The target is an Rrf2 family transcriptional regulator from Spirochaetaceae, or possibly one domain of it.

Target sequence: MNISTKTRYGFRLMIYLGLNHSENGSIQLGEIADKENISFKYLEKIVQMLKRSGLVSVKRGPKGGYRLMRPAENILLLDIYECLEGSSSVIGCVDNDMCDQNSSCTTISLWRGLTDVIKNFFSTQTLADIISEYQDKNHMFYI

The starting design was a helical minibinder of 87 residues: GKEELRKELKEIVKKIKEILKLFEKAYKKDPDYKEDYEDVRTMLKVYKDALKNAKSLSEKSLKWYISQGKELVEDDEFLQELRKAAQ

In silico complex, binder last:
């Protein structure tokens, strides 16, 4: 099982927006492309998918840019994953009944079980959880 | 409290609905408004879901939605221009 480059960059984009969120601000895509070392054109494709899914909003104008559409605590990792992969199923046959073709397909039960584990993992964590973990590792506290 | 924040979010949702109707009218006259219309339609969907689930949201999350929603619904200069475009 592979996590697509699109999905990896989409998670990095969402984390970047959450880390740099301000109530009055938005972040230009060129800044994200530079900081995350992702081609601008590829990032444009990803952000449009995220925008259409209601995960990212655009602020227009000369000070415009992108920001989260929802609080990070209200964004499940599953929301991001499904936006970018289109399905949370590990194997397409879990979503399709291909085993009706004269087989008692024991492997469907295996793949459904794995799909459920992946869904549970992503549905129990939020963007805020990941951002909080990142900030704890990268903050220095002076007494 | 949280009930006051929920009522405030409800008013913001109502105002976003009104803005969406204005964008729809503007879009019918000028296709350059298509992306703005779609963006506000998506925002409305997200805000309706937040209102529906308001009991599950923290006060911090409710304040977040209210603050961001106010940037749109209280931008009087923008709304004046939108109303002209929707005529």

The site on the target combines a helix bearing Lys51 and Arg52, strands bearing Ser57, Arg67 and Leu68, and loops that contribute His21, Arg60 and the stretch from Met69 to Asn74. It is rich in basic side chains, and the binder met it mainly with helices 2 and 3.

All structures and effects on binding here came from a prediction model, and none was measured. Each mutant was compared with the parent, the best design so far, and its mutations were carried forward only where stated.

## D39N/Y65A

The binder's Asp39 formed salt bridges with target Lys51 and Arg60, while its Tyr65 lay against Arg70 and Pro71 and hydrogen-bonded to Asn74. Upon D39N/Y65A, the complex was predicted to form far less readily. The model could not place the binder reliably. Losing either the charge or the ring could have been responsible.

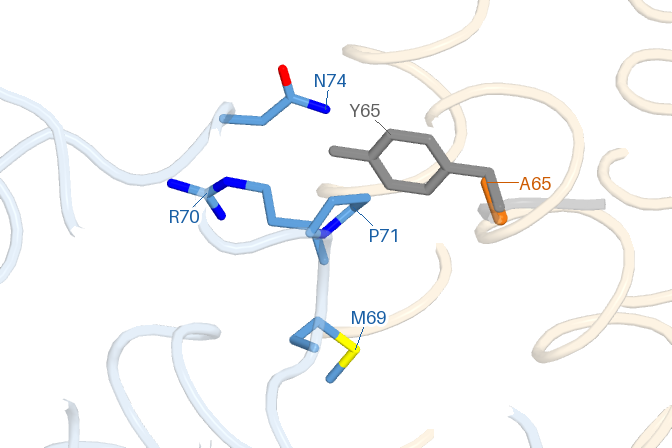
Y65A beside target Met69, Arg70, Pro71 and Asn74, with the old side chain gray, the new one orange and target residues blue. Each close-up shows one of several predicted models, with close polar atoms joined by dashes; some don't hold up in repeat predictions, and the text doesn't count them.

## E35Q/D39E

The binder's Glu35 shared target Lys51 with Asp39, which also reached Arg60. The model flagged E35Q/D39E as a possible large loss of affinity. Gln35 made no lasting contact, and Glu39 kept Lys51 but leaned on target Val58 and lost Arg60. Weaker charge pairing or a poor fit of the longer acid may explain it.

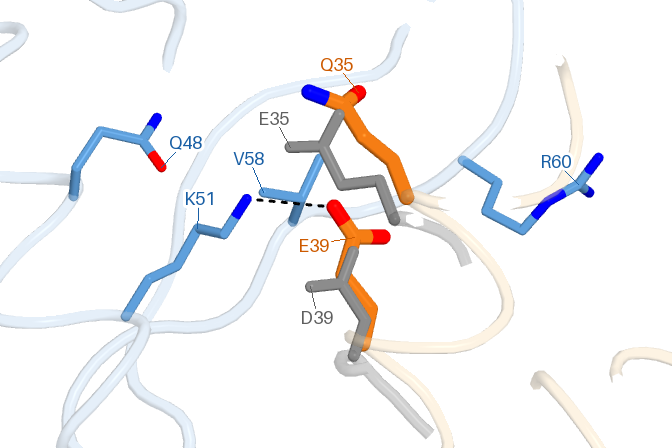
E35Q/D39E near target Lys51, Val58 and Arg60.

## F23A/T42V

The binder's Phe23, in helix 1, had no lasting target contact, and its Thr42 only grazed Lys51, Arg52, Gly54 and Met69. F23A/T42V presumably made the binder superior to the parent, and this mutant became the new parent. Neither position changed its contacts, but the binder's Phe78 and Glu81 now engaged target Arg60. Helix 4 may have settled differently, though neither mutation can be credited alone.

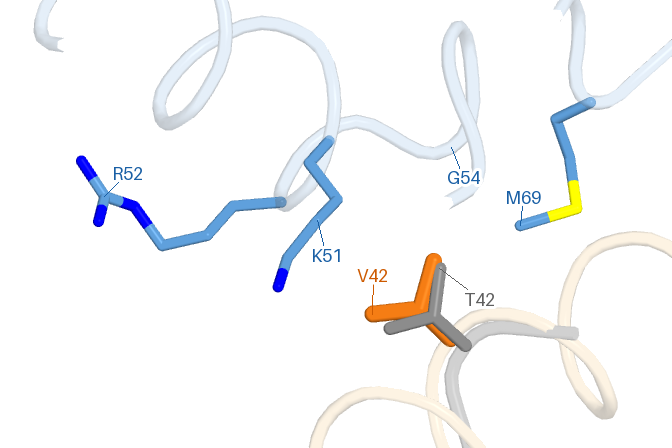
T42V facing target Lys51, Arg52, Gly54 and Met69.

## D39N/V42L

In this parent, binder Asp39 paired with target Lys51, and Val42 skimmed the surface around Arg52 and Gly54. The binder bearing D39N/V42L underperformed the parent in the prediction. Asn39 lost the salt bridge. Leu42 packed against Arg52, while binder Val46 left target Gly54 and Phe78 left Arg60. The missing charge probably hurt, and the larger leucine may have nudged helix 2.

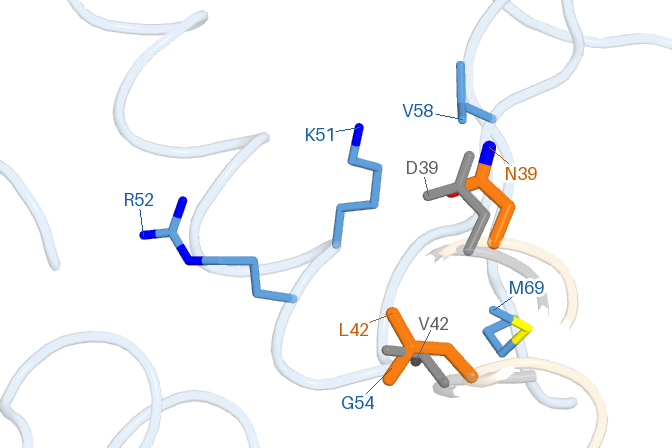
D39N/V42L with target Lys51, Arg52, Gly54 and Val58.

## V46Q/F78W

The binder's Val46 sat against target Gly54, Met69 and Arg70, and its Phe78 against Arg60. V46Q/F78W was predicted to weaken the interaction greatly. Gln46 kept Gly54 and Met69 and hydrogen-bonded to Arg70. Trp78 stayed on Arg60, although binder Glu81 lost its salt bridge there. A long polar side chain may suit the valine's close packing poorly, but the tryptophan's bulk could also have mattered.

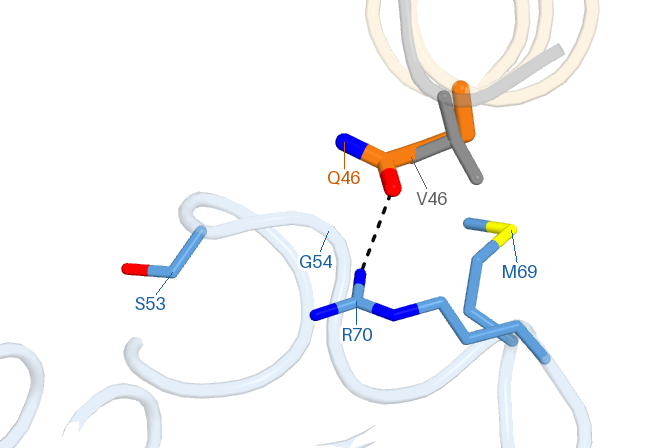
V46Q against target Gly54, Met69 and Arg70.

## E71N/F78E

The binder's Glu71 formed a salt bridge with target Arg67, and its Phe78 rested on Arg60. The E71N/F78E variant was expected to bind about as well as the parent. Asn71 found the backbone of target Glu23, Glu78 only brushed Arg60, and binder Glu81 again lost its salt bridge. The original contacts seemed dispensable, or were offset by the new hydrogen bond and by binder Trp64 reaching target Met69.

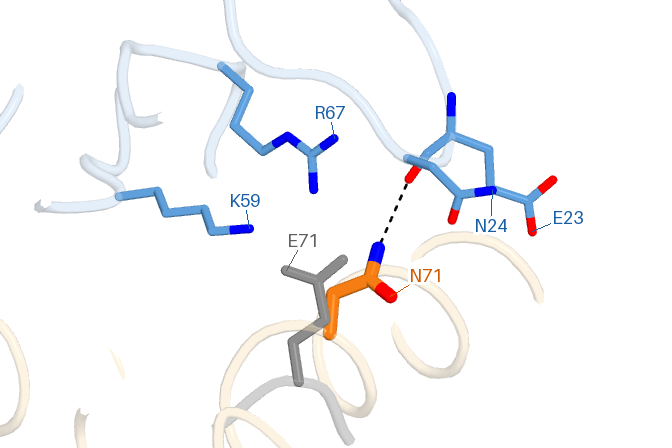
E71N near target Glu23, Asn24 and Arg67.

## W64F/Y65E

The binder's Trp64 lay among target His21, Leu68, Arg70 and Pro71, with Tyr65 beside it on Arg70 and Pro71. Upon W64F/Y65E, the modelled complex formed far less readily. No dependable binding arrangement emerged. As with Y65A, the ring at position 65 was gone, which made it the likelier cause, though not an isolated one.

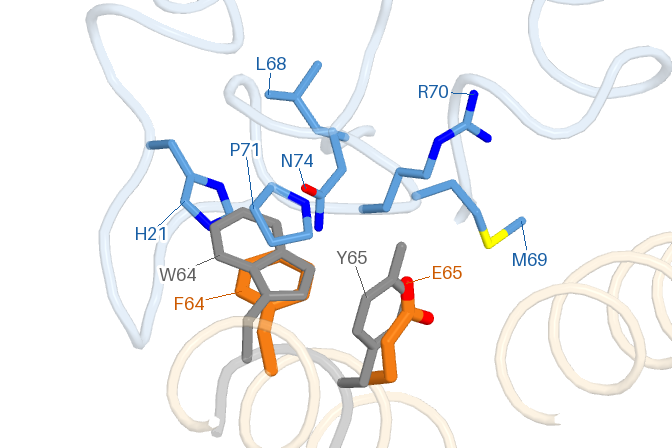
W64F/Y65E beside target His21, Leu68, Arg70, Pro71 and Asn74.

## E3D/S61V

The binder's Glu3 made no regular target contact, whereas its Ser61 hydrogen-bonded to Glu73. The prediction for E3D/S61V pointed to a large affinity loss. Asp3 stayed out of the interface. Val61 packed on target Pro71 and Glu73 without the hydrogen bond, and binder Ser58 also lost its bond to Glu73. A branched side chain here probably disturbed the way the serines held that carboxylate.

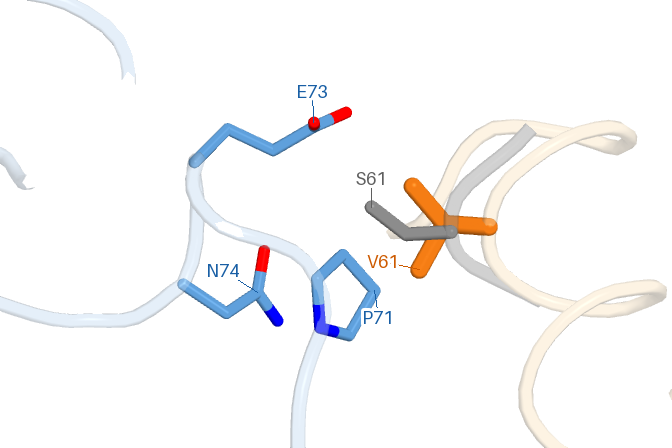
S61V next to target Pro71, Glu73 and Asn74.

## K45R/W64F

The binder's Lys45 had no settled partner on the target, and its Trp64 touched His21, Leu68, Arg70 and Pro71. With K45R/W64F the binder was presumably superior to the parent, and it took over that role.

Arg45 hydrogen-bonded to the backbone of target Arg52 and Ser53, where a guanidinium group is well suited to exposed carbonyls at a helix end. Phe64 kept the tryptophan's contacts and added Met69. Binder Gln68 moved its hydrogen bonding from target Arg67 to Ser57 and the Leu68 backbone, perhaps because the smaller ring left room. Either mutation could have supplied the gain, but the result pointed further to Y65E as the earlier problem.

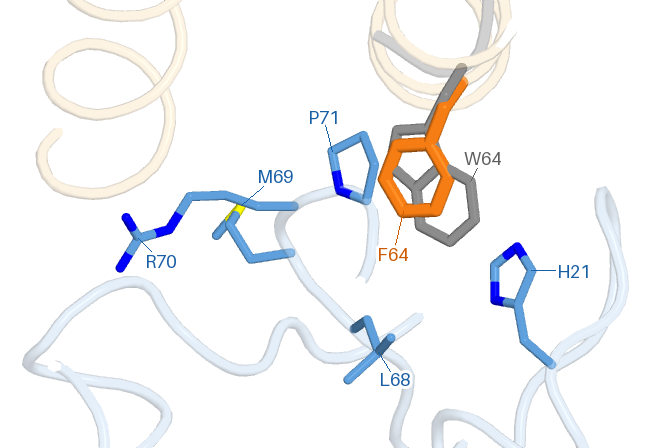
W64F among target His21, Leu68, Met69, Arg70 and Pro71.

## E35Q/S67K

The binder's Glu35 paired with target Lys51, and its Ser67 lay just within reach of Glu23 and Asn24. The binder bearing E35Q/S67K was predicted to perform like the parent. Gln35 gave up the salt bridge, Lys67 hydrogen-bonded to Asn24 and the Glu23 backbone, and binder Phe64 slipped off target His21. Unless gains and losses cancelled, Glu35 mattered little, which would implicate D39E in the earlier E35Q/D39E result.

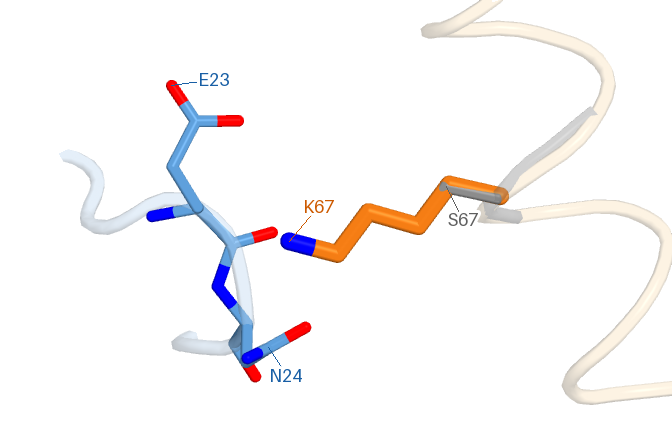
S67K beside target Glu23 and Asn24.

## E38S/L57F

The binder's Glu38 had no persistent target contact, and its loop residue Leu57 grazed Asn74. E38S/L57F left the predicted interaction essentially alone. Ser38 remained unengaged, while Phe57 packed against Asn74. Covering a polar side chain at the rim apparently added little.

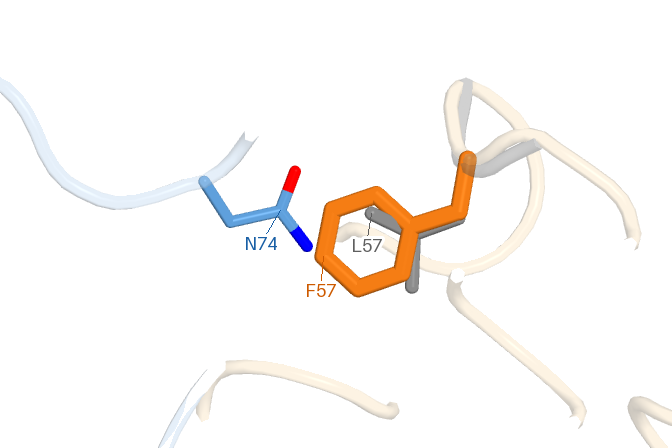
L57F next to target Asn74.

## D39Y/F64Q

Binder Asp39 held target Lys51, and Phe64 contacted His21 and the run from Leu68 to Pro71. For D39Y/F64Q, the modelled interface bound far worse. Tyr39 packed on target Met69 in place of the salt bridge, and Gln64 retained only Pro71. Charge pairing and aromatic packing were lost together, and both may have counted.

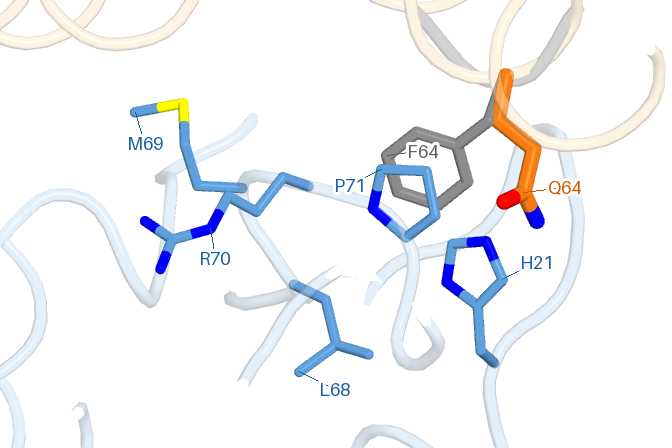
F64Q with target His21, Leu68, Met69, Arg70 and Pro71.

## F64L/E81D

The binder's Phe64 occupied the patch between target His21 and Pro71, while its Glu81 now touched Arg60 only lightly. Upon F64L/E81D, the complex was computed to form far less readily. Asp81 lost that marginal contact, and Leu64 reached only Pro71. Binder Met43 also left target Met69, and Gln68 released Ser57. Hydrophobicity alone seemed insufficient at position 64, which probably needs the breadth of a ring.

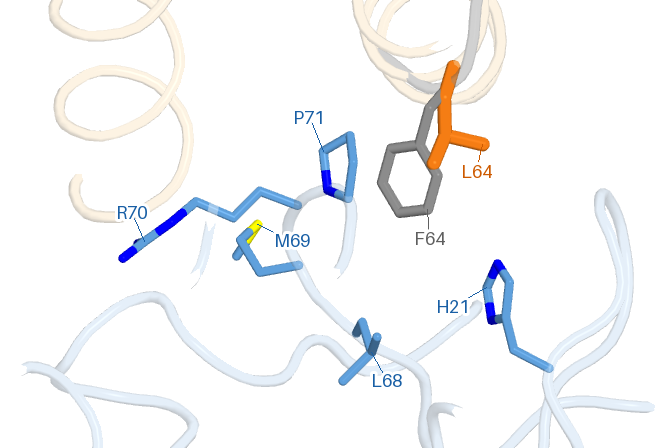
F64L facing target His21, Leu68, Met69, Arg70 and Pro71.

## F64Y/D75Y

Binder Phe64 packed on target His21 and Leu68 through Pro71, and binder Asp75 brushed Arg60. The model suggested little change in affinity for F64Y/D75Y. Tyr64 kept Leu68, Arg70 and Pro71 and hydrogen-bonded to the Leu68 backbone, while binder Gln68 shifted to the backbone of target Met69. Tyr75 lay on target Arg60 and Gly61. The ring presumably preserved the essential packing, and the added contacts brought no net benefit.

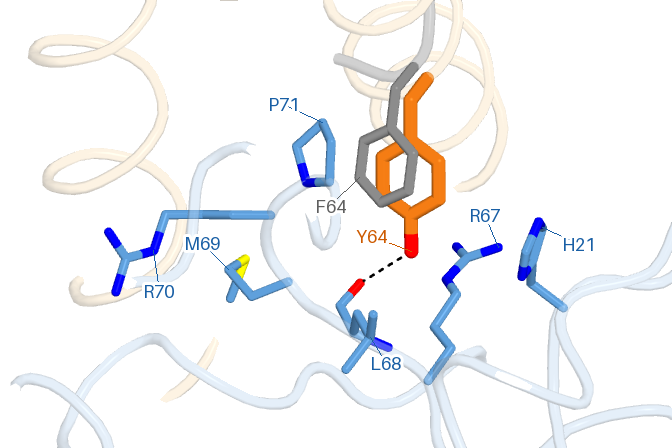
F64Y near target His21, Arg67, Leu68, Arg70 and Pro71.

## Y65K/E71R

The binder's Tyr65 covered target Arg70 and Pro71, and its Glu71 paired with Arg67. Y65K/E71R presumably made the binder far inferior to the parent. The model found no trustworthy placement, as with every replacement of Tyr65. The new positive charges may also have been repelled by the target's arginines.

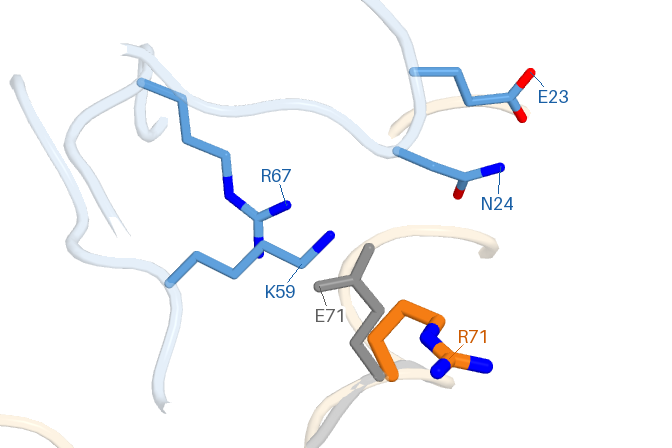
E71R, laid onto the parent's pose, near target Glu23, Lys59 and Arg67.

## F64Y/F78Y

The binder's Phe64 lay against target His21 and Leu68 through Pro71, and its Phe78 against Arg60. The binder bearing F64Y/F78Y performed like the parent in the model. Tyr64 kept most of the packing and again bonded to the Leu68 backbone, and Tyr78 stayed on Arg60. At position 64 the hydroxyl seemed merely to take over a bond that binder Gln68 had been making.

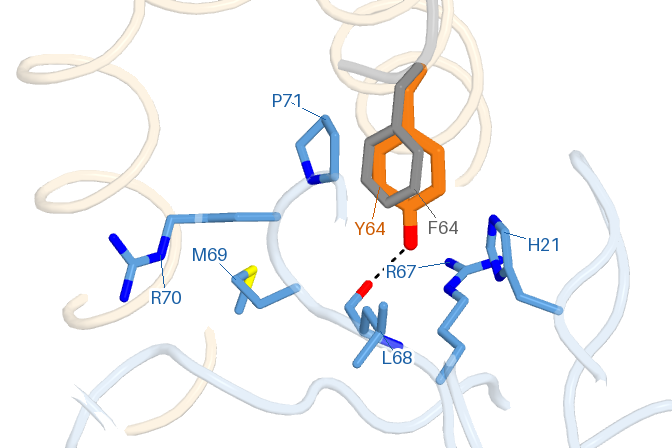
F64Y beside target His21, Leu68, Met69, Arg70 and Pro71.

## M43V/Q68W

The binder's Met43 packed on target Met69. Its Gln68 lay along Arg67 and hydrogen-bonded to Ser57 and the Leu68 backbone. M43V/Q68W weakened the predicted interaction. Val43 still touched Met69 and Trp68 still touched Arg67, but the hydrogen bonds disappeared. Their loss was the plainer explanation, although the shorter valine may have contributed.

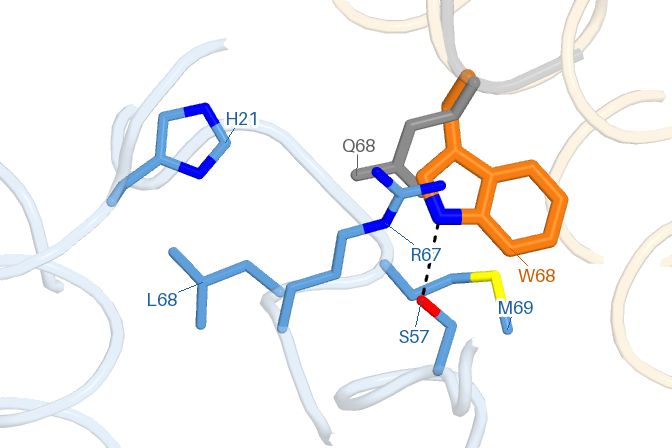
Q68W near target Ser57, Arg67 and Leu68.

## S61T/F78M

Binder Ser61 sat against target Pro71 and bonded to Glu73, and Phe78 rested on Arg60. The S61T/F78M variant was expected to bind far worse. Thr61 bonded to target Asn74 instead, and Met78 lost Arg60. Binder Ser58 released target Glu73, Met43 left Met69, and Val46 left Arg70. Since F78E had been tolerated, threonine was the stronger suspect: like valine, it branches close to the backbone and may have been too bulky despite its hydroxyl.

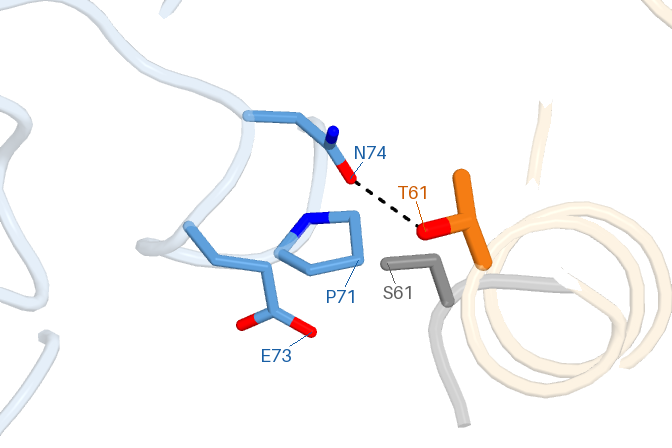
S61T beside target Pro71, Glu73 and Asn74.

## What the target wants from a binder

The best design carried F23A/T42V/K45R/W64F. It had a confidently modelled interface and was predicted to bind far better than the start.

Final sequence: GKEELRKELKEIVKKIKEILKLAEKAYKKDPDYKEDYEDVRVMLRVYKDALKNAKSLSEKSLKFYISQGKELVEDDEFLQELRKAAQ

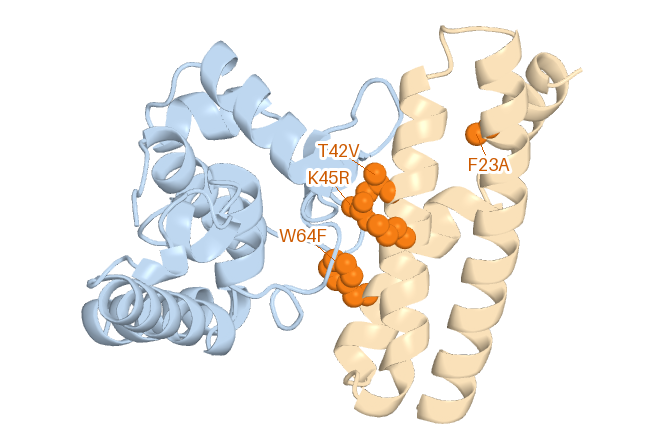
The whole final complex, with the target pale blue, the binder pale orange and the side chains that differ from the start as orange spheres.

Mutations always came in pairs, so preferences at single positions are inferences. The predictions favored aromatic cover for target Leu68 through Pro71, with phenylalanine or tyrosine at binder position 64 and tyrosine at 65. Beside these rings, binder Met43 and Val46 supplied nonpolar packing around target Met69.

Around that center, they favored binder Asp39 against target Lys51, small serines at 58 and 61 holding target Glu73, and Gln68 bonding to target Ser57 and the nearby backbone. Binder Arg45, reaching the backbone of target Arg52 and Ser53, came with one of the predicted gains. Binder positions 35, 38, 57, 67, 71, 75 and 78 each tolerated some change, and extra contacts there brought no evident benefit.

The predictions argued against removing the ring at binder position 64 or 65, replacing Asp39, or putting a branched side chain at 61. More tentatively, they disfavored a long polar residue at 46, a bulky one at 68, and positive charges facing target Arg67 and Arg70.